Designing a minibinder against a DUF1801 protein

A tyrosine on a beta strand lay at the heart of this site, with aromatic and aliphatic neighbours nearby and lysine-bearing loops around them. The target was a DUF1801 domain-containing protein from Erysipelothrix, possibly just one domain of it, and the binder was a helical miniprotein of 84 residues.

Target sequence: MEHIEQRLVHIISEIVGSPAQEYHLGKFEGLAWYLSNAETPVVSLKKYDKTVNVYAMTWSQNQELAKAVETTFGKTAIGKSCIRIRKLTPDREQVLKNVIQFEIGR

Starting binder: NLSPEAKEILDYIIEMLKENGLPEKYMARVEKEFDKMSDSALEELAAMMEEYMKGLSGDPDDDFLLLGLQEIVAAIKKELAANQ

Predicted complex (target, then binder):
């Protein structure tokens, strides 16, 4: 999981254009990225025992992107706002880049 | 201790998040409800949401709910600030 987390931090930081910040909310202890002047993260990341999860609230409203996530990662997403990652491949990285681009461009 | 109206709204928000996440249309719907609420009711709703969030377990499903609720709490606080 540590390698997947480090790779995702790199991908997300490059697209958002800022480094990850530590984010503590309730029992959530993870990483977050913010758009300028935002009160809440545009993307959050947390490592669990078996997965690294990417939390982003709006990408699922884009039906084509939501289908790409489902096709590439399977139906392991939580709700409409979480991508659960057990293994990272080049195809999955590209779909994640597209997700992060959608979130920051909204 | 909580008003019945604020409790009903909280239950709706939790159910909405669990079933749908927080697409823009659902966030807009929730924000329309905030326009109808007094500052006192909004403060009570935010406090109830924050208390509910403290009880969440830190597993992936509860973390999803936690992050969604924080988005809505932030929107309530923005509405309260705009009403000043």
């Amino acid at each position: 999981m540590e390698h997947i987390e480090q790779r995702l931090v790199h991908i997300i930081s490059e697209i958002v254009g800022s480094p990850a910040q530590e984010y503590h909310l309730g029992k959530f202890e993870g990483l977050a990225w913010y758009l300028s002047n935002a009160e809440t993260p545009v993307v959050s990341l947390k490592k669990y025992d078996k997965t690294v999860n990417v939390y982003a609230m709006t990408w699922s409203q884009n039906q084509e992107l939501a289908k790409a996530v489902e096709t590439t990662f399977g139906k392991t997403a939580i709700g409409k706002s979480c991508i659960r990652i057990r293994k990272l491949t080049p195809d999955r990285e590209q779909v994640l880049k597209n997700v992060i681009q959608f979130e920051i461009g909204r | 201790n909580l008003s019945p109206e604020a409790k009903e709204i909280l239950d709706y928000i939790i159910e909405m998040l669990k079933e749908n996440g927080l697409p823009e249309k659902y966030m807009a719907r929730v924000e329309k409800e905030f326009d109808k609420m007094s500052d006192s009711a909004l403060e009570e709703l935010a406090a109830m949401m924050e208390e509910y969030m403290k009880g969440l377990s830190g597993d992936p499903d509860d973390d999803f709910l936690l992050l969604g609720l924080q988005e809505i709490v932030a929107a309530i606080k923005k509405e309260l600030a705009a009403n000043q």

All structures and changes in binding described here came from computation, and none from experiment. In the starting model, the binder's fourth helix lay across the target's Y55, F28, L25 and Y23, while binder E24, on the second helix, reached target Q61. Each trial altered the current lead, the best design up to that point, and was judged against it.

Trial 1. The substitutions were L to A at position 56, a loop residue that grazed target K27, and E to K at position 71, which hydrogen-bonded to target T40 from the fourth helix. Predicted binding was reduced. K71 kept the bond to T40 and also reached the target's M57 and P41 backbone, while A56 still grazed K27. These contacts did not explain the decline, and the starting design remained the current lead.

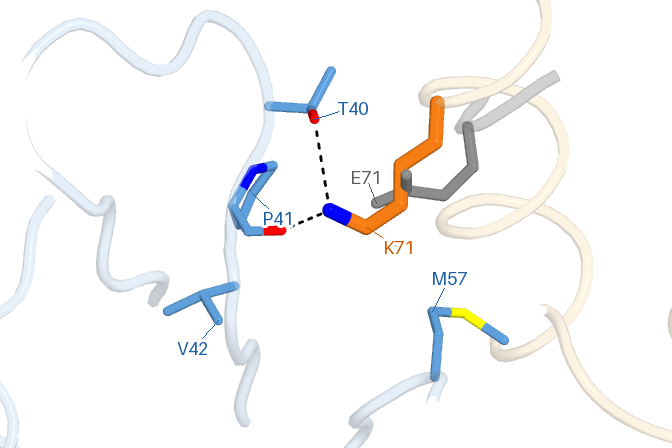
E to K at position 71 near target T40, P41 and M57, with the old side chain gray, the new one orange and target residues blue. Throughout, dashed lines are the polar contacts of just the one model drawn; the discussion ignores those that don't recur across predictions.

Trial 2. A to V at position 74 altered a fourth-helix residue that only just reached target T40. The model judged this design more likely to bind. V74 packed against the target's E39 and T40, and elsewhere binder D61 formed a salt bridge with target R84. The branched side chain probably filled space beside the loop that alanine had left empty. This design became the current lead.

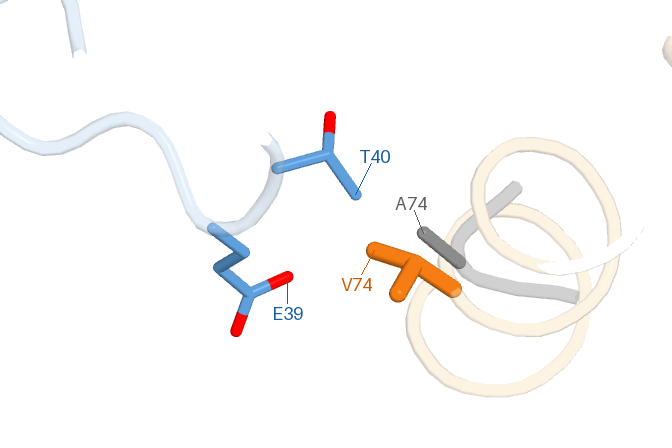
A to V at position 74, beside target E39 and T40.

Trial 3. D to H at position 63 was paired with L to A at position 66, both in the fourth helix. D63 had a salt bridge with target K46 and a hydrogen bond to Y48, and rested on F28. L66 lay against the target's L25 and F28. The pair was predicted to impair binding severely, and no reliable pose emerged. Histidine would lack the negative charge that suited K46, but this trial alone could not apportion the blame. The current lead stood.

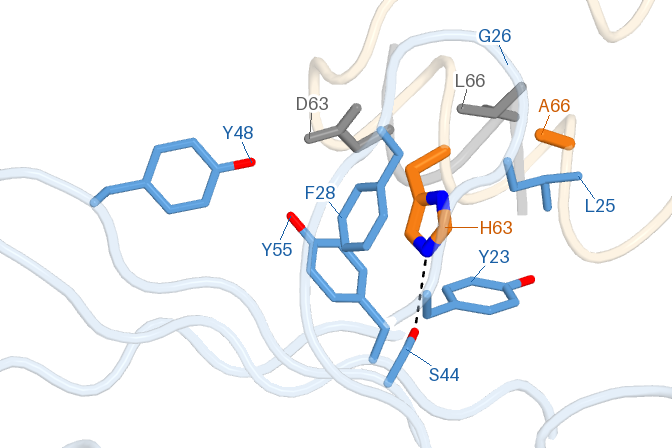
D to H at position 63 and L to A at position 66, with target L25, F28, Y48 and Y55.

Trial 4. Next came E to V at position 24 and D to N at position 61. E24 hydrogen-bonded to target Q61 through both side chain and backbone and paired with target R106, while D61 paired with target R84. Predicted affinity was lower. V24 merely leaned on the target's T58 and Q61, and N61 found no steady partner. Removing acids that faced arginines was a plausible cause, and neither substitution was kept.

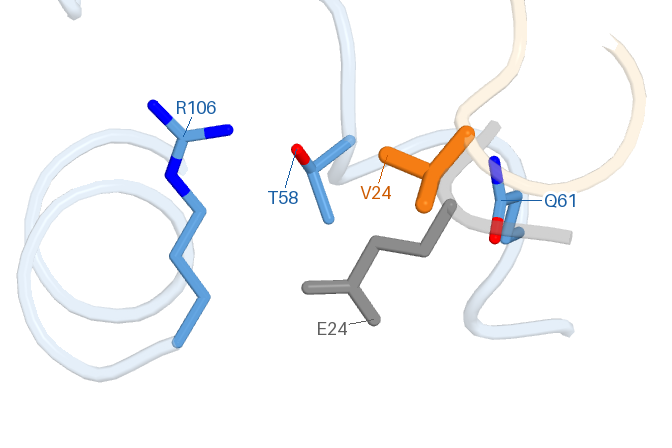
E to V at position 24, with target T58, Q61 and R106.

Trial 5. G to D at position 21 changed a loop residue that skimmed the target's K80 and S81, and L to R at position 66 replaced the leucine on target L25 and F28. The design was predicted to bind far worse. D21 made no lasting contact, and R66 lay on the target's L25 and K27, having left F28. A long cation may have fitted poorly between a hydrophobic patch and a lysine, though losing glycine could also have strained the binder's loop. Both were discarded.

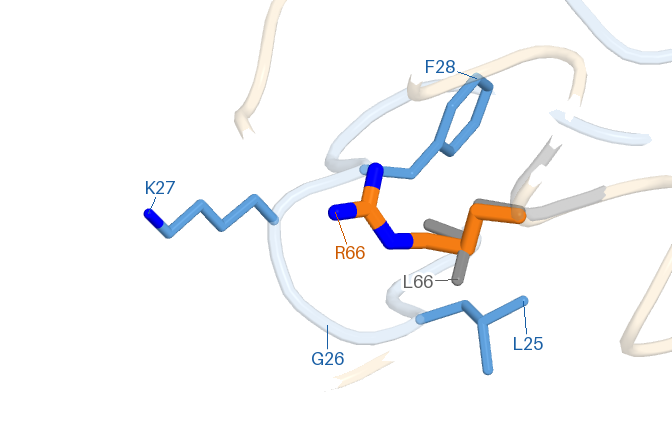
L to R at position 66, with target L25, K27 and F28.

Trial 6. P to E at position 60 replaced a fourth-helix proline that packed on target Y48 and hydrogen-bonded through its backbone to Y55. Predicted binding was essentially unchanged. E60 stayed against Y48, bonded to target N53 and formed a salt bridge with R84, but the bond to Y55 vanished and binder D61 lost its own bridge to R84. One acid seemed simply to have displaced another, and the current lead stayed.

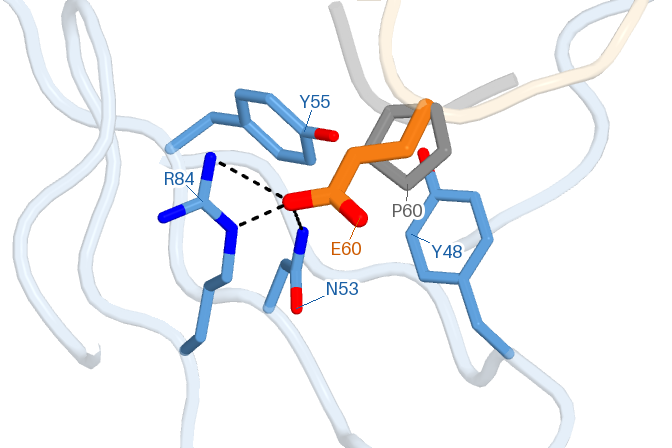
P to E at position 60, with target Y48, N53, Y55 and R84.

Trial 7. E to D at position 19 shortened an acid in the first helix that had only faint contact with target K80. This made no appreciable difference to predicted binding. D19 touched K80 just as lightly, suggesting that the acid's length mattered little at this edge. The substitution was not adopted.

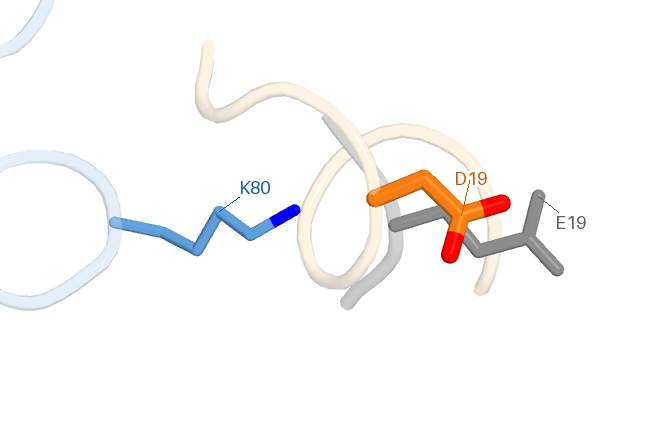
E to D at position 19, near target K80.

Trial 8. F to I at position 64 removed a fourth-helix ring that rested on the target's Y55, K80 and S81. By the model, the design was about as likely to bind as before. I64 held on to Y55 and met target C82 instead of K80 and S81. An aromatic ring was apparently dispensable here, but the current lead retained its phenylalanine.

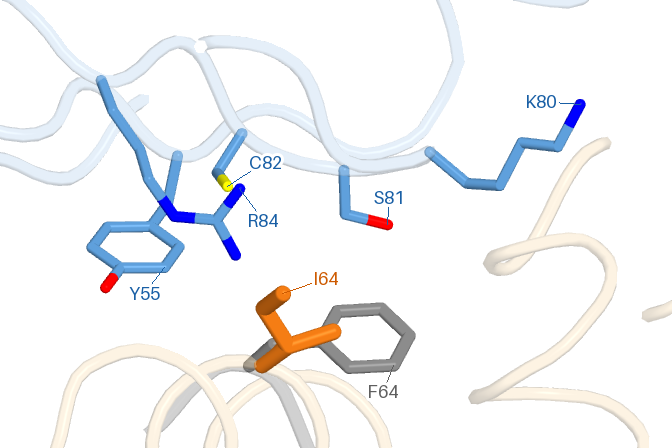
F to I at position 64, with target Y55, K80, S81 and C82.

Trial 9. F to Y at position 64 added a hydroxyl to that same ring beside target Y55, K80 and S81. Predicted affinity stayed about level. Y64 packed on Y55 and K80 without gaining a hydrogen bond, so the hydroxyl seemed to be tolerated but unused. The current lead did not change.

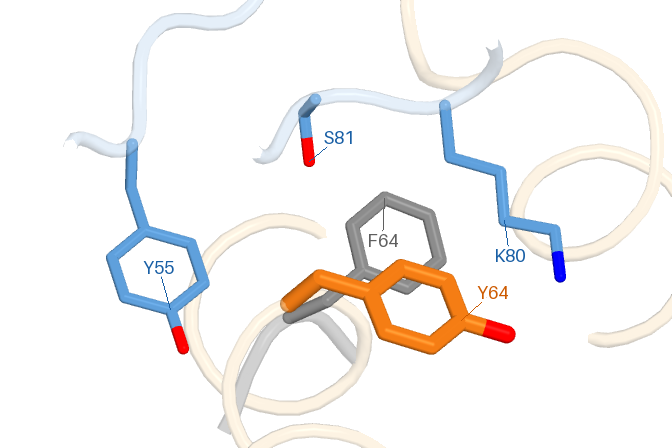
F to Y at position 64, with target Y55, K80 and S81.

Trial 10. L to F at position 66 enlarged the side chain lying on the target's L25 and F28. Predicted binding fell sharply, and the model could not place the binder with confidence. Although phenylalanine suits hydrophobic surfaces in general, its rigid ring probably needed more room than this spot offered. It was rejected.

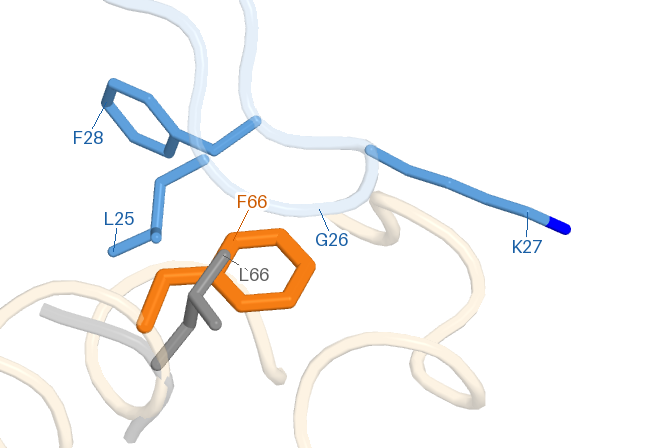
L to F at position 66, with target L25, G26, K27 and F28.

Trial 11. L to Y at position 56, the loop residue grazing target K27, came with P to T at position 60, which contacted target Y48 and Y55. Together they were predicted to impair binding greatly, leaving no trustworthy pose. Since glutamate had been tolerated at 60, proline was not indispensable. The bulky tyrosine or the beta-branched threonine might have disturbed the approach to the fourth helix, and both were dropped.

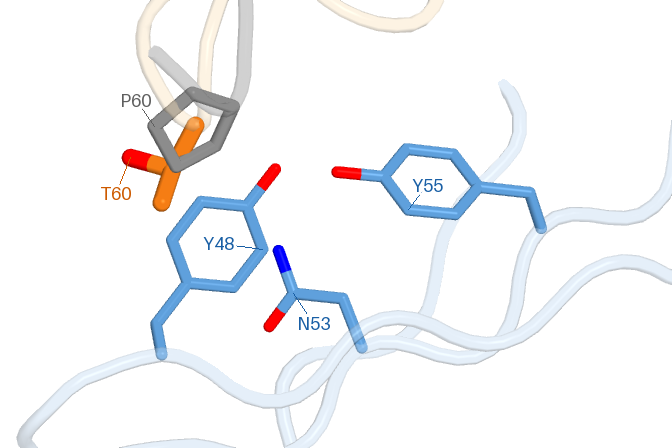
P to T at position 60, with target Y48, N53 and Y55.

Trial 12. N to I at position 20 changed a first-helix residue in slight contact with target K80, and E to D at position 24 shortened the acid that engaged target Q61 and R106. The model found binding less likely. Neither I20 nor D24 held a steady contact. Aspartate preserved the charge but perhaps lacked the reach, although a cost from isoleucine could not be excluded. The current lead was retained.

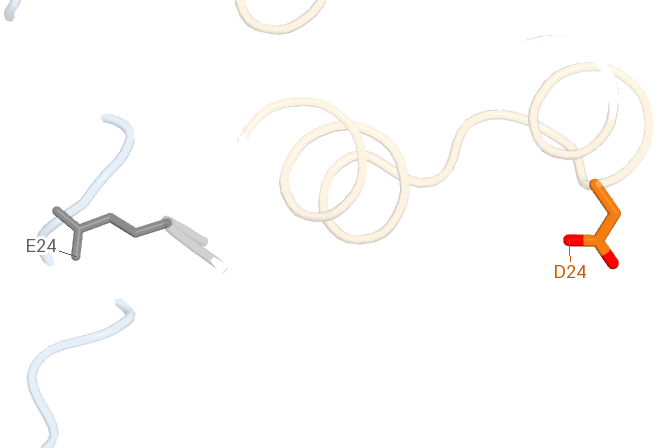
E to D at position 24, with the old binder laid onto the new pose and no target residue near enough to draw.

Trial 13. Two loop residues changed: P to K at position 23, which brushed the target's M57 and Q61, and G to M at position 58, whose backbone bonded to target K46. Predicted affinity was much lower. The binder shifted, M58 settled on the target's F28 and Y55, and binder P60 lost its hold on Y48 and Y55. K23 only brushed Q61. Methionine may have wedged in where glycine allowed a close approach, though its effect was not isolated. Neither was carried forward.

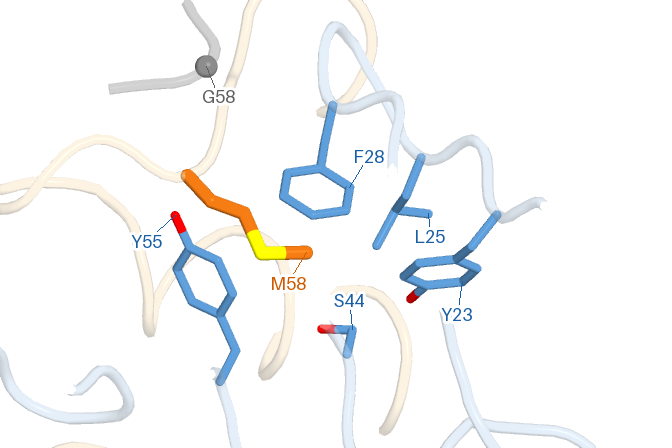
G to M at position 58, with the old binder laid onto the new pose and target L25, F28 and Y55 drawn.

Trial 14. E to A at position 19 removed the first-helix acid at the fringe of target K80. The design was predicted to bind worse. A19 still grazed K80, but more distant links disappeared, including binder E24's backbone bond to target Q61 and binder D61's bridge to target R84. Because aspartate had been tolerated, negative charge near K80 may have helped, though the local contacts gave no clear explanation. E19 stayed.

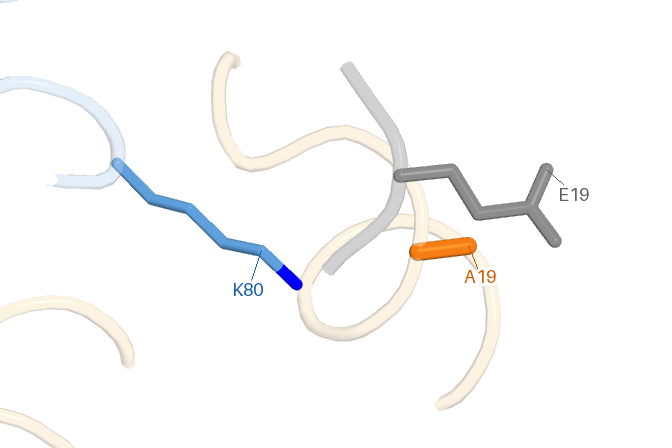
E to A at position 19, near target K80.

Trial 15. K to W at position 18 replaced another first-helix residue that hardly reached target K80. This was predicted to impair binding. W18 packed on target I78, as did binder F64, but binder M53 left target L25 and binder E24 lost its backbone bond to target Q61. The large ring may have gained its contact by unsettling others, and it was not kept.

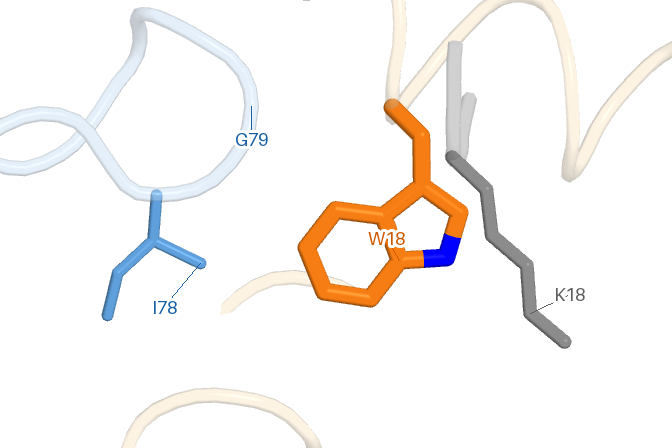
K to W at position 18, with target I78 and G79.

Trial 16. L to A at position 66, on the target's L25 and F28, was now tried alone. Predicted binding was improved. A66 touched only L25 and binder M53 slipped off that residue, but the binder's K18 and G21 gained backbone hydrogen bonds to target G79. A small side chain probably let the binder settle more comfortably, consistent with the poor predictions for phenylalanine and arginine. The result also implicated histidine at 63 in trial 3. This design became the current lead.

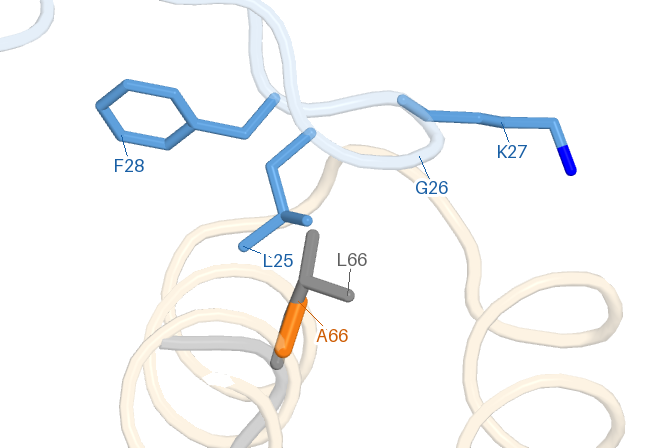
L to A at position 66, with target L25, G26, K27 and F28.

Trial 17. M to I at position 53 was combined with F to E at position 64. In the current lead, M53 of the third helix had no steady contact, and F64 lay on the target's Y55, M57, I78, G79 and S81. The pair was predicted to improve binding. I53 restored packing on target L25, while E64 packed on the target's Y55, S81 and C82 and hydrogen-bonded to the backbone of K80 and S81. Binder K54 gained a backbone bond to target K27, though the bonds to G79 were lost. A carboxylate could accept backbone hydrogen bonds as phenylalanine and isoleucine could not, but neither substitution could be credited alone. Both were kept.

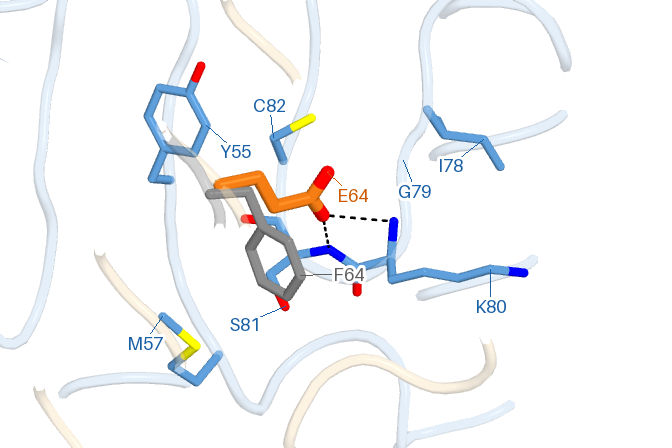
F to E at position 64, with target Y55, K80, S81 and C82.

The design from trial 17 was the best overall, carrying V74, A66, I53 and E64. It had a confidently modelled interface and was predicted to bind far better than the start.

Final binder: NLSPEAKEILDYIIEMLKENGLPEKYMARVEKEFDKMSDSALEELAAMMEEYIKGLSGDPDDDELALGLQEIVVAIKKELAANQ

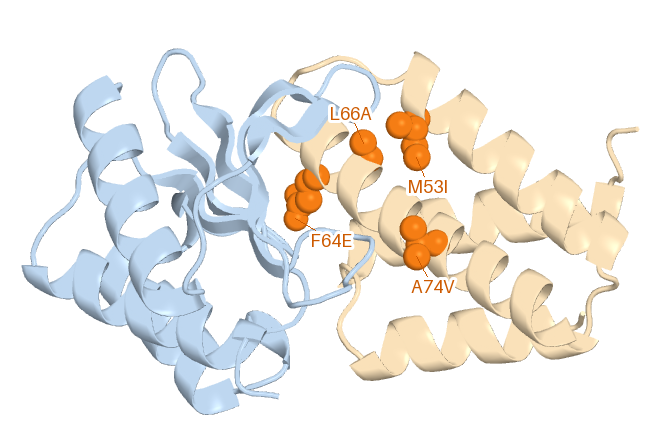
The final complex, with the target pale blue, the binder pale orange and side chains that differ from the start as orange spheres.

The predictions favored a fourth helix fitted closely to the target's aromatic surface, with binder L67 on Y23, F28 and Y55, and binder P60 on Y48. Modestly sized nonpolar side chains suited the surrounding positions: alanine at 66 by target L25, valine at 74 against target E39 and T40, and isoleucine at 53, also on L25.

They also favored acids facing polar partners: binder D63 at target K46 and Y48, binder E24 at target Q61, binder D61 at target R84 and binder E71 at target T40. Position 64 accepted varied side chains against target Y55, and glutamate there, introduced together with I53, also engaged the backbone of the target's K80 loop.

The model disfavored bulk at binder positions 66 and 18, and loss of the acid at 19. Paired substitutions argued, less directly, against removing the acid at 63, shortening or removing the one at 24, and putting large residues at loop positions 56 and 58. New contacts were not enough in themselves, since several designs gained them and were still predicted to bind worse.